Client: The target is a UPF0033 domain-containing protein from Moorellaceae, possibly just one domain of it. Its sequence is: MAVYRLDTCGEMCPIPIVRTKVKLKELQPGDLLIVTSDHSCTSRSLAETVQKMGHRVEVREVAHGVWEVVIEKV

The starting design is a 91-residue minibinder: GSLIRILEELIDAIEQERSIDEALERLRRRAEEKRRRREDEAAEMLMGIIMMLMRYKRVENESPEKRRLAREMAILALEIGIEKLRQMGED

How does it sit on the target?

Consultant: All structures and binding outcomes here are computed predictions, with no experimental measurement behind them. The binder uses its third and fourth helices. On helix 3, E44 lies against target M12, I49 against target P14, and M52 against target I15 and V18. On helix 4, L69, M73, L76 and I80 cover a largely nonpolar patch formed by target P14, I17, V18, K21 and V22. Binder E72 and E83 form salt bridges with target K25 and K52, respectively.

Each trial mutates the best design so far, called the reference, and is compared with it.

Client: Trial 1 makes M52→L and I80→V. Binder M52 touches target I15 and V18, and I80 touches target P14, I17 and V18. What happens?

Consultant: Predicted affinity is higher, and this becomes the reference. L52 keeps the same partners, while V80 keeps target P14 and I17 and trades V18 for K21. Compact nonpolar side chains may fit this patch better, though neither mutation can be credited alone.

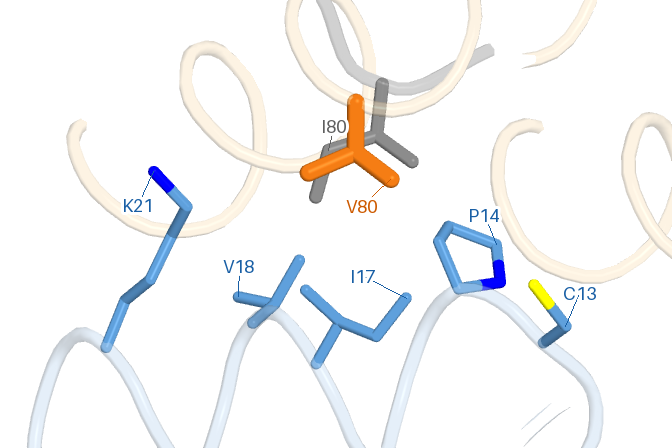
I80→V near target C13, P14, I17, V18 and K21, with the old side chain gray, the new one orange and target residues blue. Each close-up shows one of several predicted models, with close polar atoms joined by dashes; a bond that most other predictions lack is treated as absent in the text.

Client: Trial 2 is G48→Y on helix 3, where the glycine grazes target M12, C13, P14 and I15.

Consultant: The modelled interaction gets much weaker, so the reference stays. Y48 rests on target M12 and I15, and binder K84 now meets target C13. Glycine probably lets the helix approach the target loop closely, and a bulky ring would interfere despite making contacts of its own.

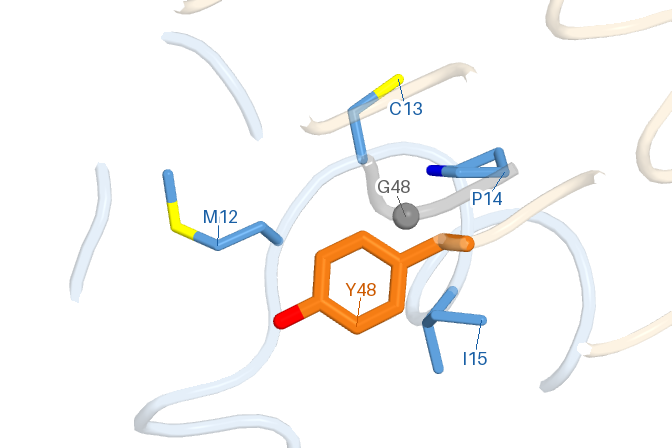
G48→Y beside target M12, C13, P14 and I15.

Client: What about trial 3, I49→T? That helix 3 isoleucine sits against target P14.

Consultant: This design is expected to be a stronger binder and becomes the reference. Binder T49 only brushes target P14, but binder E44 gains a hydrogen bond to the backbone of target C13. The smaller side chain may let the helix settle into a position that allows this bond.

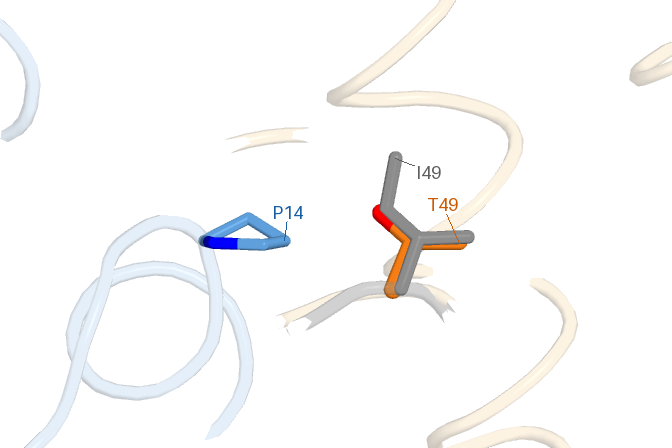
I49→T next to target P14.

Client: Trial 4 pairs E72→L with D91→Q. Binder E72 has the salt bridge to target K25, while D91, at the chain's end, has no lasting contact.

Consultant: Predicted affinity is about the same, and neither mutation is kept. L72 loses the bridge and just grazes target V22, and Q91 stays free. The bridge therefore seems dispensable, as solvent-exposed charge pairs often are.

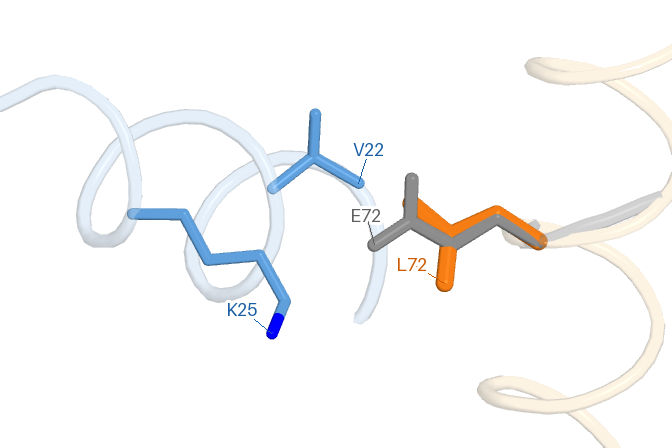
E72→L with target V22 and K25.

Client: Trial 5 combines G48→Y and K84→N. Binder G48 skims target residues M12 through I15, and K84, on helix 4, lightly touches target I17 and S45.

Consultant: The variant is expected to be a much weaker binder and is dropped. Its placement on the target is too uncertain to describe new contacts. Crowding by tyrosine is the likely cause, given trial 2, though N84 may contribute.

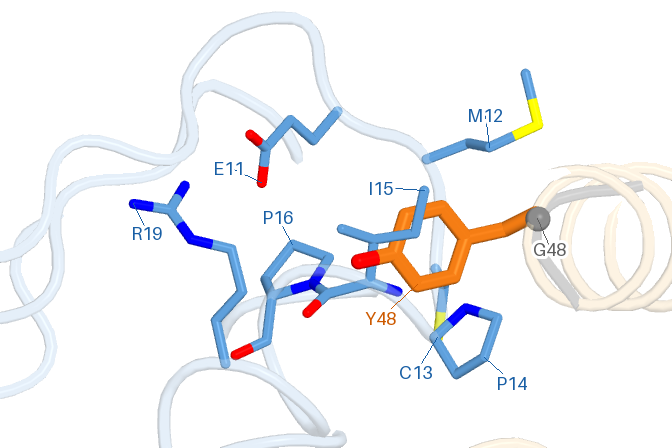
G48→Y, with the variant overlaid on the earlier design's pose, near target E11, M12, C13, P14, I15, P16 and R19.

Client: Trial 6 is Q16→R, on binder helix 1, where the glutamine has no regular target partner.

Consultant: The modelled interaction is essentially unchanged, so the reference stands. R16 finds no partner either, and its charge is presumably too distant to matter.

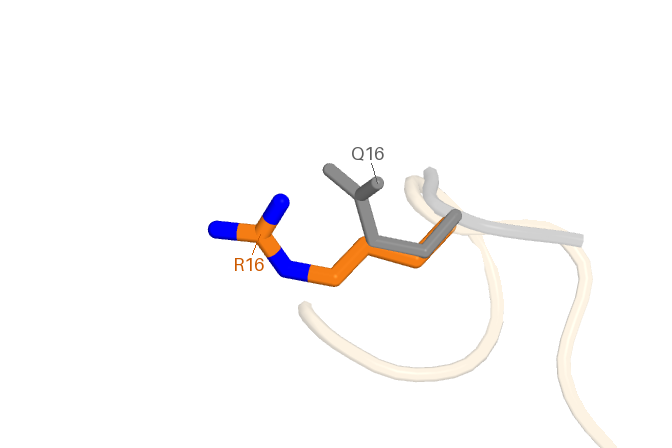
Q16→R, with no target residue near enough to draw.

Client: And trial 7, L85→M? That leucine is on helix 4, without a persistent target contact.

Consultant: Predicted affinity holds about level, and the mutation is not adopted. M85 also stays clear of the target, so this appears to be a mild nonpolar swap outside the interface.

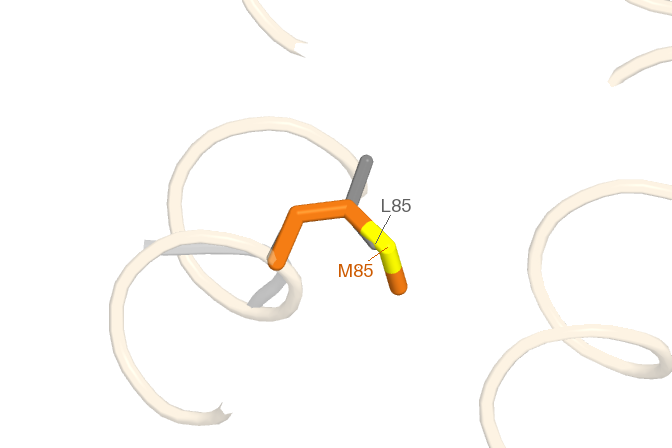
L85→M, with no target residue in drawing range.

Client: Trial 8 makes M47→R on helix 3, where the methionine brushes target M12.

Consultant: It is expected to bind about as well as the reference, which stays. R47 lies more fully against target M12, but that closer contact apparently brings no net benefit.

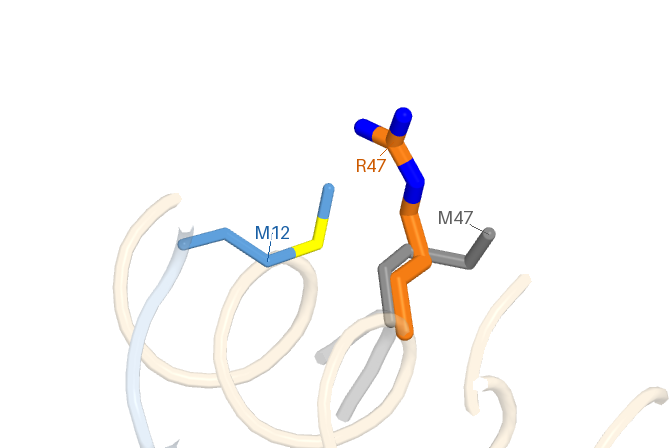
M47→R beside target M12.

Client: Trial 9 has E44→A and Q87→F. Binder E44 rests on target M12 and hydrogen-bonds to the C13 backbone. Q87, on helix 4, just reaches target E48 and K52.

Consultant: Predicted affinity is far lower, and both mutations are discarded. A44 only grazes target M12 and C13, and F87 has no stable contact. Alanine's side chain cannot hydrogen-bond, which plausibly explains the loss, although the effect of F87 is not separated out.

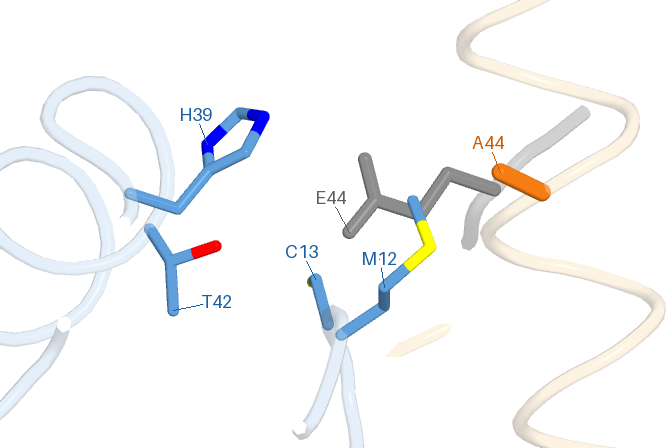
E44→A among target M12, C13, H39 and T42.

Client: Trial 10 makes E44→N and E72→D, changing the binder's partner for target M12 and C13 and its partner for target K25.

Consultant: The modelled interaction becomes much weaker, leaving the reference in place. N44 still touches target M12 but lacks the backbone bond, and D72 has no steady partner. Binder M51 also loses its contact with target M12, and V80 with target K21. Both new side chains are shorter and may simply fail to reach. Since the bridge seemed dispensable in trial 4, position 44 is the likelier cause.

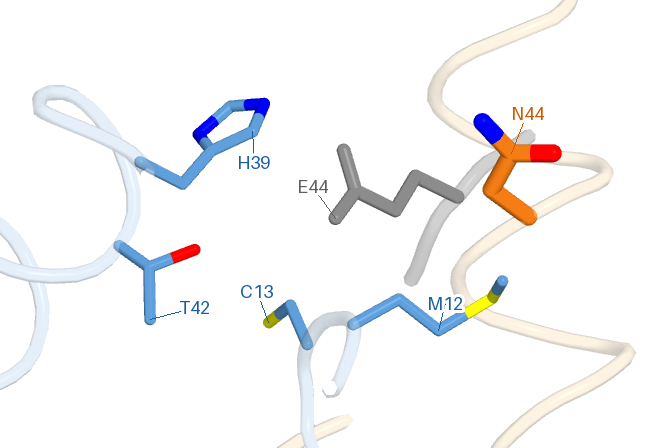
E44→N among target M12, C13, H39 and T42.

Client: Trial 11 changes those same glutamates, with their backbone bond and salt bridge, by E44→A and E72→K.

Consultant: A much weaker binder is expected, so neither is kept. A44 touches target M12 without bonding to C13, K72 lies against target V22, and binder M51 loses target M12. Lysine near target K25 could add repulsion, but the missing backbone bond is common to trials 9, 10 and 11.

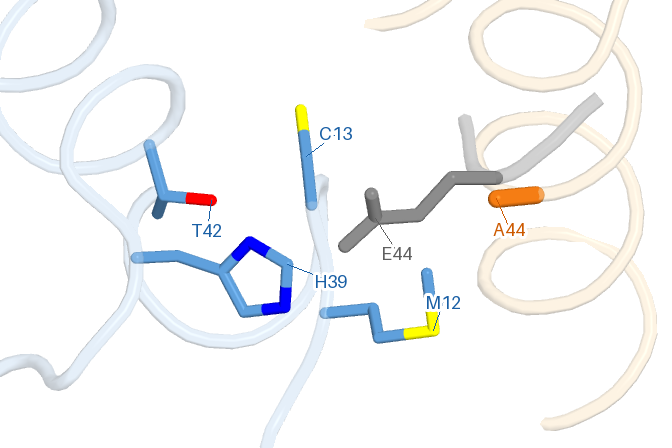
E44→A with target M12, C13, H39 and T42.

Client: Trial 12 brings E15→R, E41→F and K84→M. Binder E15, on helix 1, has no lasting contact. E41, on helix 3, grazes target C41, and K84 grazes target I17 and S45.

Consultant: There is little change in predicted affinity, and the reference is retained. F41 settles against target C13 and C41, M84 meets target C13, and R15 stays free. The added nonpolar contacts may be worth little, or gains and losses may cancel.

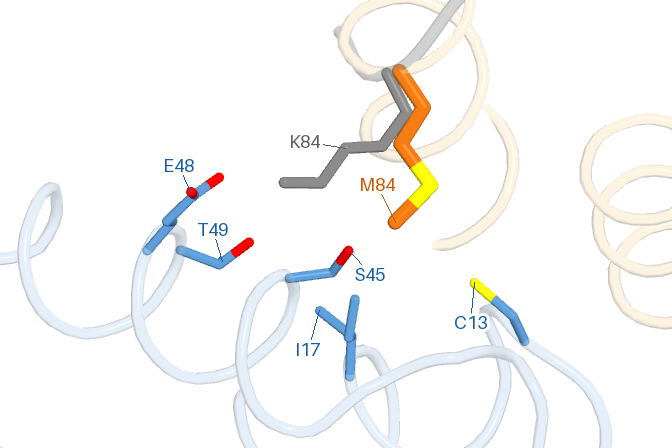
K84→M near target C13, I17, S45, E48 and T49.

Client: Trial 13 is L52→I with M73→H. Binder L52 covers target I15 and V18, and M73 also touches V18.

Consultant: The modelled interaction gets far weaker, and the variant is set aside. I52 keeps only target I15, H73 still meets target V18, and binder E44 loses its bond to target C13. Isoleucine branches nearer the backbone and histidine is more polar than methionine, so either could spoil the fit around target V18.

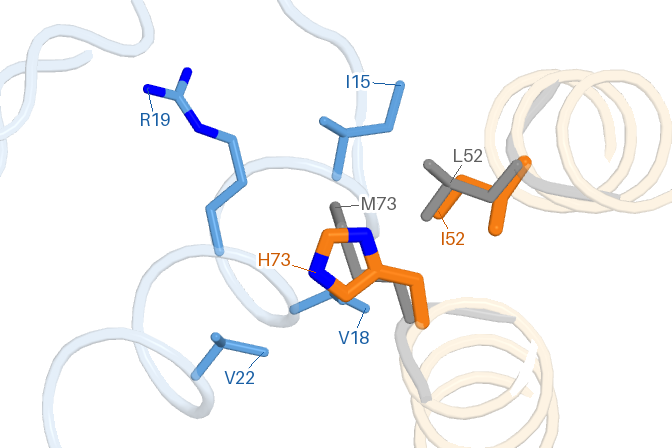
M73→H and L52→I with target I15, V18, R19 and V22.

Client: What does trial 14, L76→F, do? The leucine lies on target V18 and K21.

Consultant: Predicted affinity is lower, so leucine stays. F76 spreads over target V18, K21, V22 and K25, while binder V80 loses target K21. The ring probably disturbs neighboring packing, so touching more of the target need not mean fitting it better.

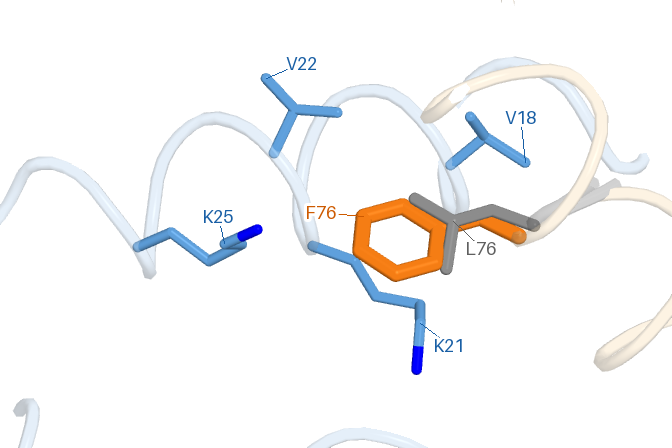
L76→F against target V18, K21, V22 and K25.

Client: Trial 15 combines L69→Y and E72→D. In the reference, L69 only brushes target V22, and E72 pairs with target K25.

Consultant: This one is expected to be a far weaker binder and is not carried forward. Y69 presses against target V22, and D72 loses the bridge. Losing it was tolerated in trial 4, so tyrosine's bulk or aspartate itself, which suits helices poorly, may be responsible.

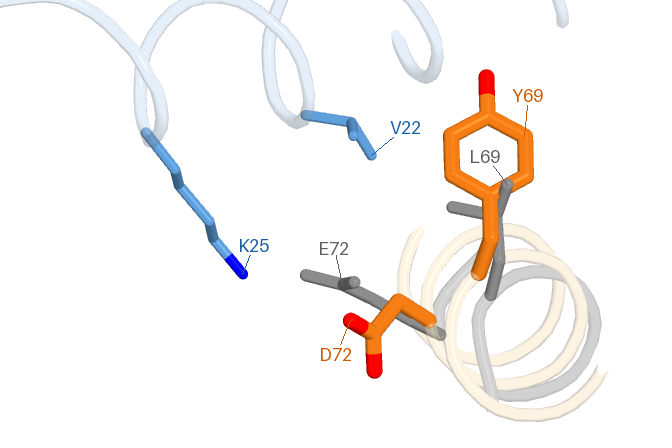
E72→D and L69→Y near target V22 and K25.

Client: Trial 16 makes M45→K and M51→W on helix 3. Binder M45 skims target C13 and P14, while M51 rests on target M12 and I15.

Consultant: Predicted affinity is much lower, and the reference holds. K45 meets target C13, and W51 keeps only target I15. Binder E44 loses its backbone bond, and V80 loses target P14. A charge beside the target loop, a large ring, or both may push the binder out of position.

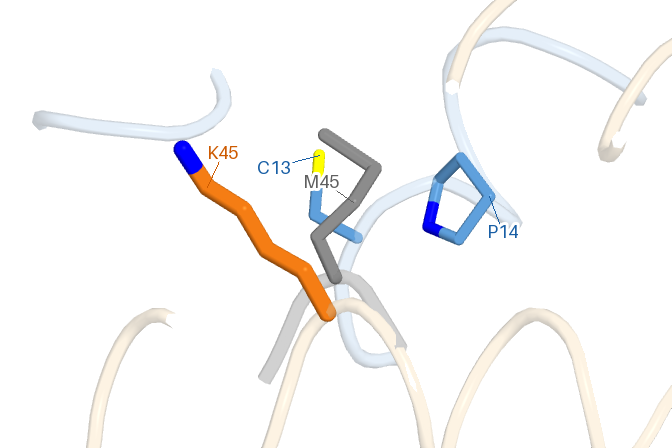
M45→K beside target C13 and P14.

Client: Trial 17 has G1→P, E41→F and M45→I. Binder G1 has no stable contact, E41 grazes target C41, and M45 grazes target C13 and P14.

Consultant: The modelled interaction gets stronger, and all three mutations enter the reference. F41 and I45 both lie against target C13, while P1 stays free. Binder E44 now also nestles against C13, and K84 gains a hydrogen bond to the backbone of target S45. A nonpolar enclosure around target C13 may be the reason. No mutation is isolated, though, and F41 came with no clear gain in trial 12.

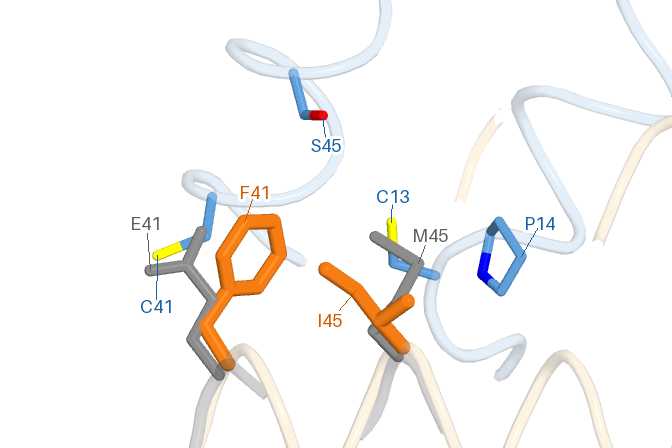
E41→F and M45→I with target C13, P14, C41 and S45.

Client: Trial 18 pairs L69→Y with L76→I. Binder L69 lightly touches target V22, and L76 sits on target V18 and K21.

Consultant: Predicted affinity is far lower, so neither is adopted. Y69 and binder M73 now lie against target V22, and I76 keeps leucine's partners. These contacts do not explain the loss. Tyrosine is a suspect because trial 15 shares it, but isoleucine's shape could matter too.

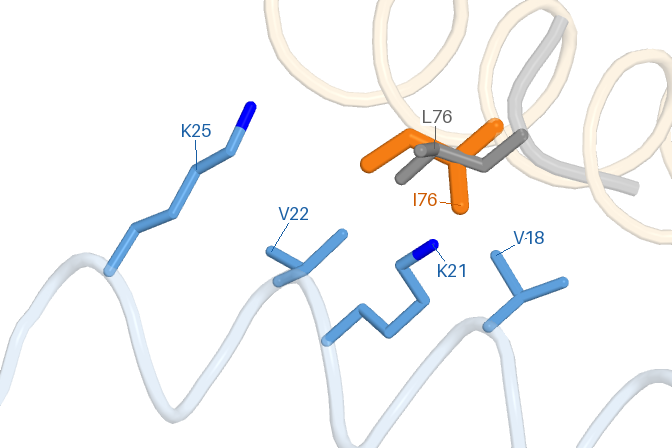
L76→I near target V18, K21, V22 and K25.

Client: Which design comes out best overall?

Consultant: The one from trial 17, which is expected to be a much stronger binder than the start and has a confidently predicted interface. It carries G1→P, E41→F, M45→I, I49→T, M52→L and I80→V, giving: PSLIRILEELIDAIEQERSIDEALERLRRRAEEKRRRREDFAAEILMGTIMLLMRYKRVENESPEKRRLAREMAILALEVGIEKLRQMGED

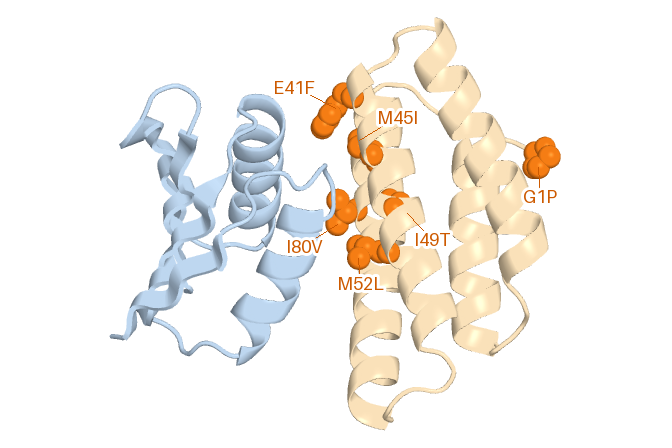
The whole final complex, with the target pale blue, the binder pale orange and side chains that differ from the start as orange spheres.

Client: So what does this target want from a binder?

Consultant: The predictions favor a close fit of helix 3 against the target loop from M12 to P14. That means glycine at binder position 48, the smaller threonine over isoleucine at 49, and glutamate at 44 to reach the target C13 backbone, although 44 is never mutated alone. Nonpolar F41 and I45 sit beside target C13, and flexible M51 spans target M12 and I15.

Along the target helix, they favor moderately sized nonpolar side chains: binder L52, M73, L76 and V80. At the edge, binder E83 pairs with target K52, and K84 pairs with target E48 and hydrogen-bonds to target S45 and T49. The value of those polar contacts is untested in isolation, and the bridge from binder E72 to target K25 appears optional.

The clearest things to avoid in the binder are tyrosine at 48 and phenylalanine at 76. Predicted affinity is also far lower in combinations that replace E44 or introduce K45, W51, I52, Y69, D72 or H73, though the blame there cannot be assigned singly. Mutations away from the interface, as at 16 and 85, change little.